The target is oligo-1,6-glucosidase from Bacilli.

Target sequence: MPTDQNQVNVEKELASGKIFDYYQKLIKLRKNEKLISDGHIKMFLKDHPQVFAYERFLDNSDKKVLVFTNFYGKECQAKLPKEYVNKNYQVLISNYEHNSNQFKQEIILKPYEVLAVVI

Starting minibinder sequence: MDDYEKFLLALKIAMAMAGIEIDEEEFEFQIELSEDDPEEAIERIWRLMWRALERSERRRREEEE

This is the structural model for those sequences.
Amino acid sequence: MPTDQNQVNVEKELASGKIFDYYQKLIKLRKNEKLISDGHIKMFLKDHPQVFAYERFLDNSDKKVLVFTNFYGKECQAKLPKEYVNKNYQVLISNYEHNSNQFKQEIILKPYEVLAVVI
Amino acid sequence: MDDYEKFLLALKIAMAMAGIEIDEEEFEFQIELSEDDPEEAIERIWRLMWRALERSERRRREEEE
Repeated sequence: MPTDQNQVNVEKELASGKIFDYYQKLIKLRKNEKLISDGHIKMFLKDHPQVFAYERFLDNSDKKVLVFTNFYGKECQAKLPKEYVNKNYQVLISNYEHNSNQFKQEIILKPYEVLAVVI
Repeated sequence: MDDYEKFLLALKIAMAMAGIEIDEEEFEFQIELSEDDPEEAIERIWRLMWRALERSERRRREEEE
């Protein structure tokens, strides 16, 4: 029968670590989002010294996923390509909480922030 | 979470959302090798991510041709 130890271990990991929660979200996104599993990729902000950014898209859809990553321990700012300015977005996954849902001319990324959104 | 854990999380999320199969153990190994110089570790990982994404983008374009 299912062992109580296995259930307790999973519950402890869920209670003790946000990392497990992120992995569960990523697994679900990969299974349920064809854009993540099969989509094309286009990098942008290639000249920015701190930001690693890319777009995921499919040929037959207007839906896009944007991912911004600051791999450094300093807050940074990046000017967005014009096609994203003023777009409304929904957060898919981030390691920071977000109160805003619309892009402005620039984006500010906190230390080690990753922000994945759908537009 | 400390800076190392924050960096690893950001890296794992960025890799997963890109749909790129990158050797996760190699990335973690590079970070461990650079504990005395975390800026160097970040630069090495940055280059690996960049190269992996460029290879993925190039392969997709070649398949469409």

All structures and binding effects described here are inferred by computation rather than measured.

## Mutant 1: A18R/E43A

It would seem that A18R/E43A leaves predicted affinity far lower than that of the starting design, which remains the current lead. Binder A18, in helix 1, sits against target Y54 and hydrogen-bonds through its backbone to target Y54 and R56, while binder E43, in helix 3, makes no consistent contact. The mutant cannot be placed reliably, probably because arginine overfills the space at position 18.

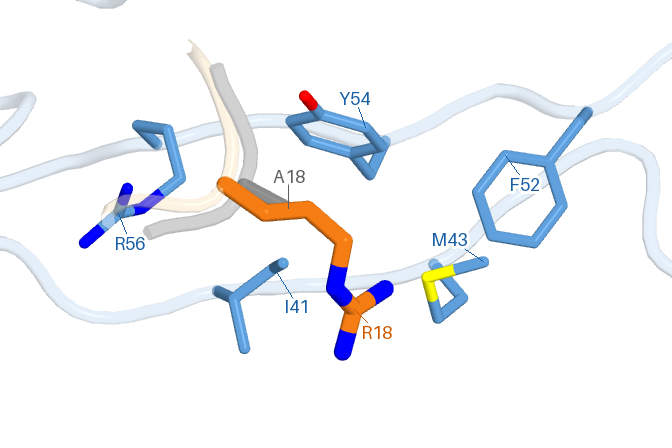
A18R near target F52, Y54 and R56, with the old side chain gray, the new one orange and target residues blue. Only one of the repeated predictions is pictured each time, with dashes for its possible hydrogen bonds; only those that persist from model to model count as bonds in the text.

## Mutant 2: F7L/L9I

For the binder carrying F7L/L9I, modelled association is on par with the current lead, which is retained. In helix 1, leucine at position 7 keeps target Y112 but loses target F71, whereas isoleucine at position 9 reaches target I19 as well as Y22. A loss and a gain of hydrophobic contact may cancel, or neither may matter much.

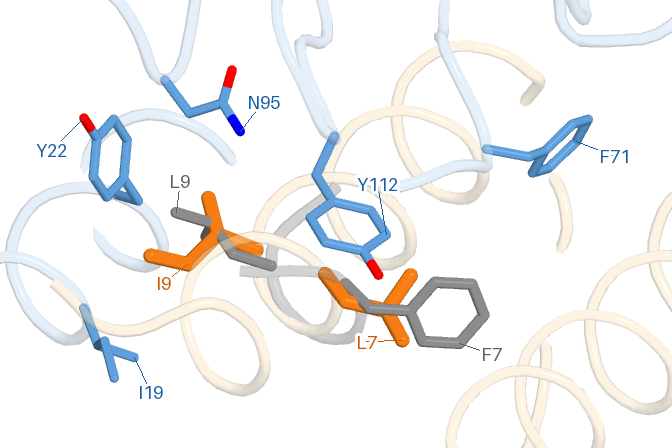
F7L and L9I with target I19, Y22, F71 and Y112.

## Mutant 3: I13W/I42E

Of the current lead and the I13W/I42E mutant, the better predicted binder is the lead, by far. Binder I13, in helix 1, nestles among target Y22, L26, I93 and V114, and binder I42, in helix 3, rests on target F71 and Y72. No dependable bound arrangement emerges for the mutant. Tryptophan may be too large for the first site, and a carboxylate too polar for the second.

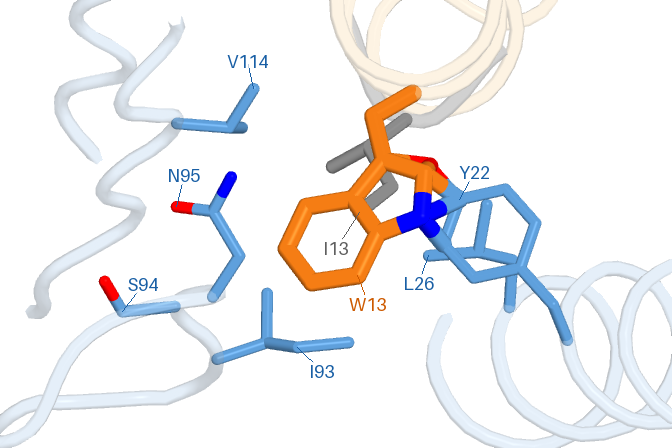
I13W among target Y22, L26, I93 and V114.

## Mutant 4: P38L/R60Y

P38L/R60Y appears to leave computed affinity far higher, and this mutant becomes the current lead. Both positions lie in helix 3. Binder R60 contacts and hydrogen-bonds to target H40; tyrosine instead spreads across target H40, F57 and D59, hydrogen-bonding to D59. Nearby, binder E57 gains contact with target K42 and a hydrogen bond to the target M43 backbone. Position 38, previously without a regular partner, only grazes target Y112, so the tyrosine ring is the likelier contributor, although it is not tested alone.

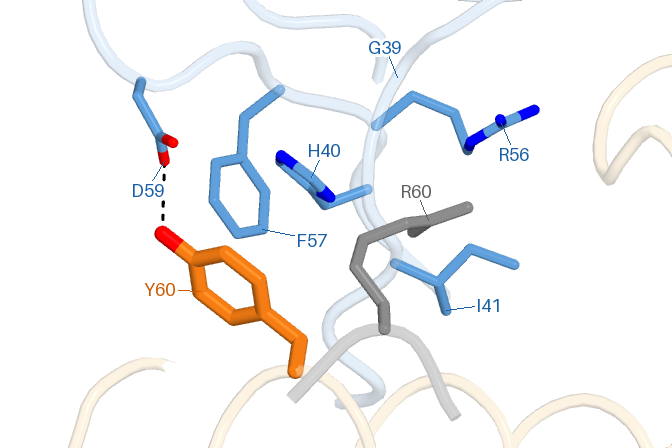
R60Y beside target H40, F57 and D59.

## Mutant 5: D3V/I42M

With D3V/I42M, association is predicted to be disfavored relative to the current lead. Position 3, in helix 1, contacts target Y112 as either residue. Methionine at position 42 also meets Y112, giving up the contacts isoleucine makes with target F71 and Y72. Leaving that aromatic pair plausibly costs more than the new contact returns.

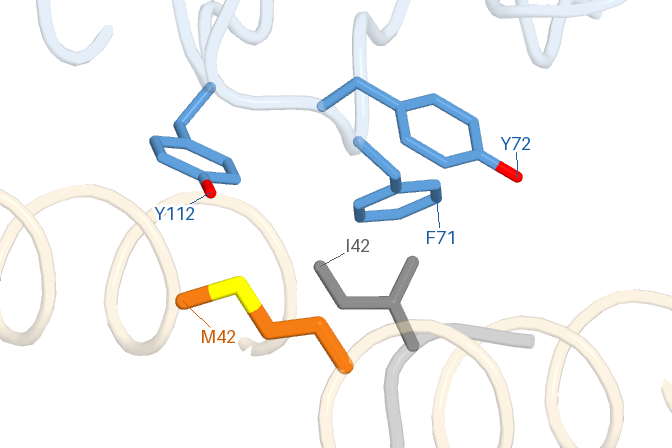
I42M with target F71, Y72 and Y112.

## Mutant 6: M17K/L53I

Between the current lead and M17K/L53I, the lead is expected to bind far better. Binder M17, in helix 1, occupies a hydrophobic pocket of target I36, V67, I93 and A116; binder L53, in helix 3, lies against target I41, M43, F52 and Y54. The mutant yields no trustworthy complex. Burying a lysine charge is a likely cause, though the branching of isoleucine could contribute.

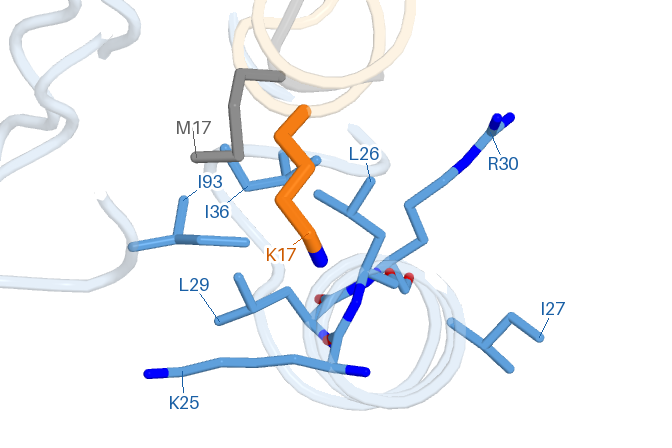
M17K, overlaid on the earlier design's pose, near target L26, I36 and I93.

## Mutant 7: F7M/E43K

It would seem that F7M/E43K lowers predicted affinity. Methionine at position 7 retains target Y112 but loses F71, and position 43 moves from brushing target Y72 to brushing F71. Because F7L also loses F71 in a mutant that holds level, that loss may not be the whole explanation. Here binder I42 additionally parts from target F71, and binder A14 from target T69.

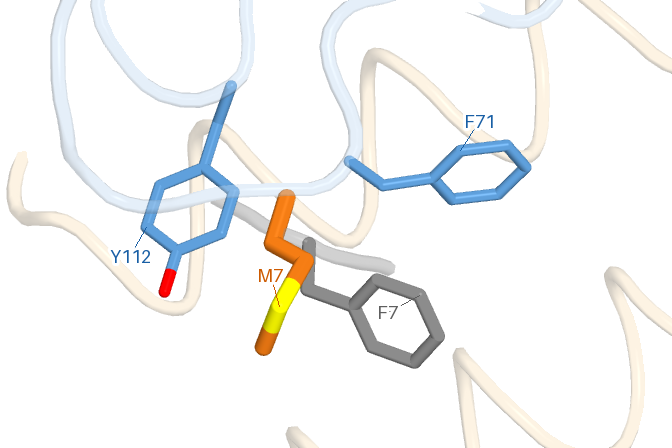
F7M beside target F71 and Y112.

## Mutant 8: A10P/I42R

For the binder carrying A10P/I42R, modelled association is strongly disfavored relative to the current lead. Proline turns the glancing contacts of binder A10 with target Y112 and V114 into firmer ones, and binder R42 still meets target F71 and Y72, so these contacts do not explain the result. Proline may distort helix 1, consistent with binder D3 losing target Y112 and binder F7 losing target F71; the arginine charge may also be costly.

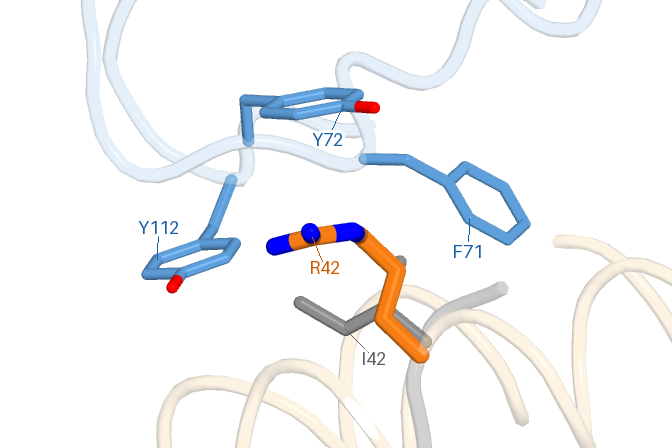
I42R against target F71, Y72 and Y112.

## Mutant 9: E57K/Y60M

Of the current lead and E57K/Y60M, the lead is much the better predicted binder. In helix 3, binder E57 contacts target K42 and M43, hydrogen-bonds to the M43 backbone and forms a salt bridge with target K46. Lysine keeps none of these, and the two target lysines presumably repel it. Methionine at position 60 retains target H40 but loses F57 and the hydrogen bond to D59.

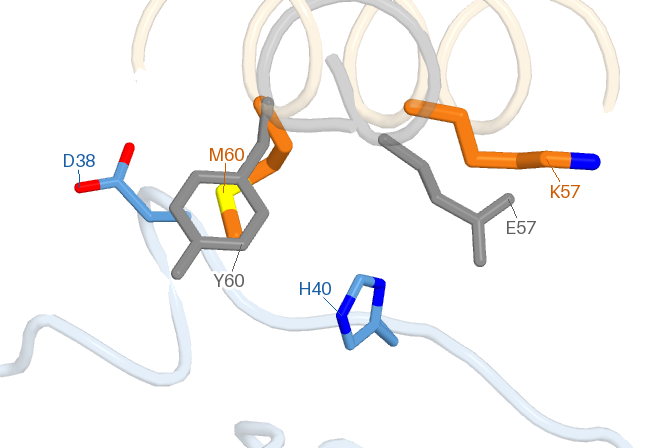
E57K and Y60M near target D38 and H40, with the old binder overlaid on the new pose.

## Mutant 10: D3G/L53V

D3G/L53V appears to leave computed affinity lower. Glycine at position 3 keeps only a trace of the contact with target Y112 and may loosen the start of helix 1. Valine at position 53 holds target I41, M43 and F52 but falls short of Y54. Either shortening could account for the decline.

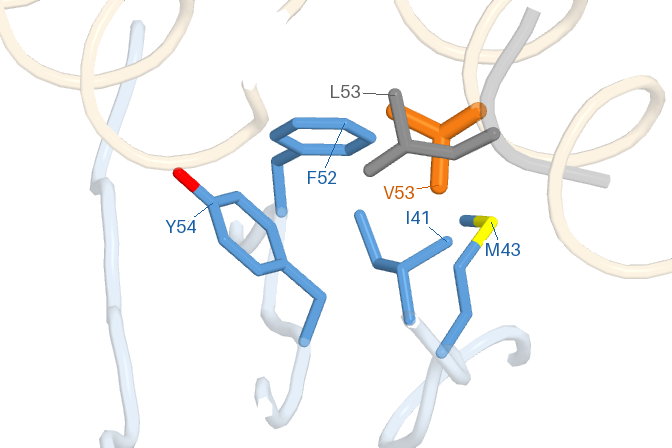
L53V among target I41, M43, F52 and Y54.

## Mutant 11: M17Q/L53M

With M17Q/L53M, predicted association is heavily disfavored relative to the current lead. Binder Q17 preserves the backbone hydrogen bond to target R56 and the contacts with V67 and A116, but loses target I36 and I93. Since methionine at position 53 keeps every partner of leucine, a polar amide in the hydrophobic pocket is the more plausible liability.

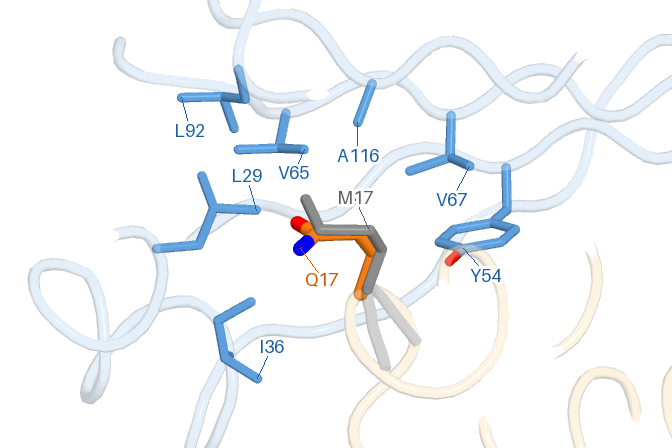
M17Q with target I36, V67 and A116.

## Mutant 12: G19Q/W46H

Between the current lead and G19Q/W46H, the better predicted binder is the mutant, which takes over as lead. Binder loop residue G19 only skims target R56, whereas glutamine extends to target R30 and I36. In helix 3, histidine at position 46 keeps target Q50, F52 and Y72, exchanges V51 for F71 and adds a hydrogen bond to Y72. Both the longer loop side chain and the compact polar ring may help.

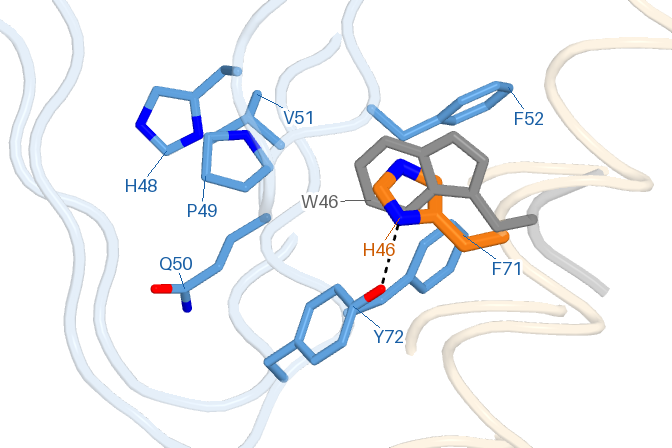
W46H among target Q50, V51, F52, F71 and Y72.

## Mutant 13: L9I/E54V

It would seem that L9I/E54V reduces modelled affinity. Binder I9 again adds target I19 to the Y22 contact. In helix 3, binder E54 lies against target M43, which valine scarcely reaches, and binder H46 also loses target Q50. The earlier tolerance of L9I, albeit with another partner substitution, points tentatively to valine, which is shorter than glutamate and less suited to helices.

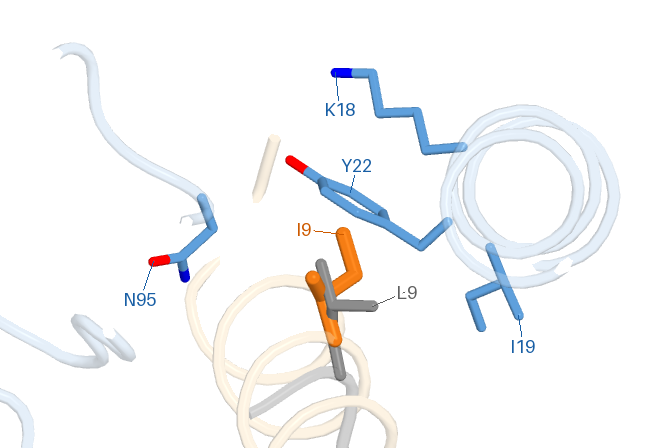
L9I beside target I19 and Y22.

## Mutant 14: K6W/L11F

For the binder carrying K6W/L11F, computed association is on par with the current lead, and neither substitution is kept. In helix 1, tryptophan at position 6 meets target Y112 as lysine does, while phenylalanine at position 11 touches target F71 more lightly than leucine. The larger rings find no new partners, which may explain the level result.

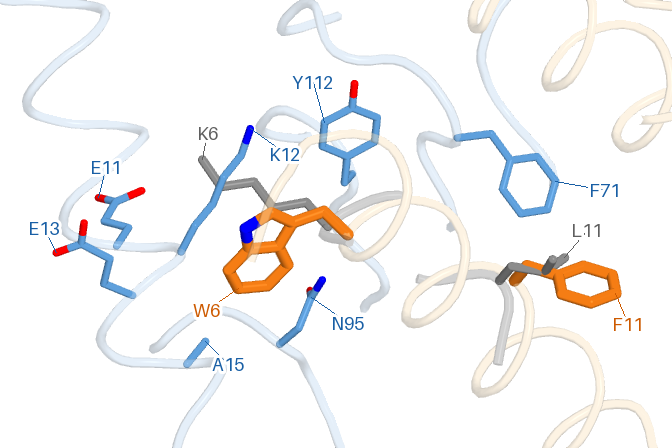
K6W and L11F with target F71, N95 and Y112.

## Mutant 15: K12L/E39D

Of the current lead and K12L/E39D, the mutant is expected to bind better, and it becomes the lead. Binder K12, in helix 1, contacts and hydrogen-bonds to target Y23; leucine keeps the contact without the bond, and binder A14 gains target F71. Position 39, in helix 3, has no stable partner either way. Leucine may cover the tyrosine ring without the cost of desolvating a charge, although an indirect effect of E39D remains possible.

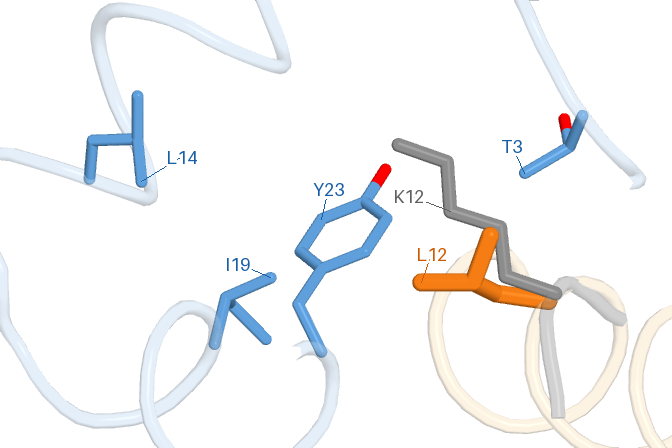
K12L near target L14, I19 and Y23.

## Mutant 16: I13V/A14N

I13V/A14N appears to leave predicted affinity far lower. Valine at position 13 loses target Y22 and picks up I93. Binder A14, also in helix 1, fits against target F52, T69 and F71, with a backbone hydrogen bond to Y54. Asparagine hydrogen-bonds to target Y54 and T69 but stays packed only against F52. Binder M17 meanwhile loses target L26 and I93, suggesting that the larger residue at position 14 displaces the helix.

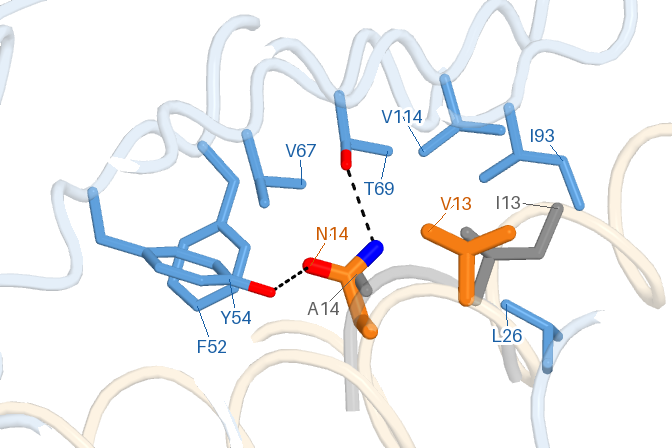
I13V and A14N with target L26, F52, Y54, T69 and V114.

## Final design and target preferences

The best design overall is mutant 15, which carries K12L/G19Q/P38L/E39D/W46H/R60Y relative to the start. It is predicted to bind far better than the starting design, and its interface is modelled with confidence.

Final sequence: MDDYEKFLLALLIAMAMAQIEIDEEEFEFQIELSEDDLDEAIERIHRLMWRALERSERRYREEEE

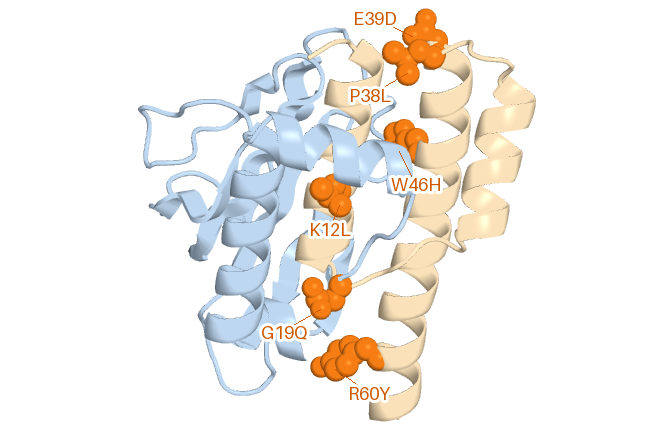
The final complex, with the target pale blue, the binder pale orange and side chains that differ from the start as orange spheres.

Because substitutions come in pairs, preferences at single positions are inferences. Along binder helix 1, the predictions favor a nonpolar face: leucine at 12 against target Y23, isoleucine at 13 against Y22, L26 and V114, and methionine at 17 in the target pocket around I36 and V67. Alanine suits binder positions 14 and 18, where the backbone hydrogen-bonds to target Y54. In the adjoining loop, glutamine at 19 reaches target R30 and I36.

Along binder helix 3, they favor isoleucine at 42 and histidine at 46 against target F71 and Y72, and leucine at 53 spanning target I41, M43, F52 and Y54. Hydrogen bonds complete the interface, from binder E57 to the target M43 backbone and from binder Y60 to target D59.

The predictions disfavor designs with added bulk at binder positions 13, 14 or 18, polar or charged residues at 17 or 42, proline within helix 1, shorter side chains at 53 or 54, or a positive charge at 57.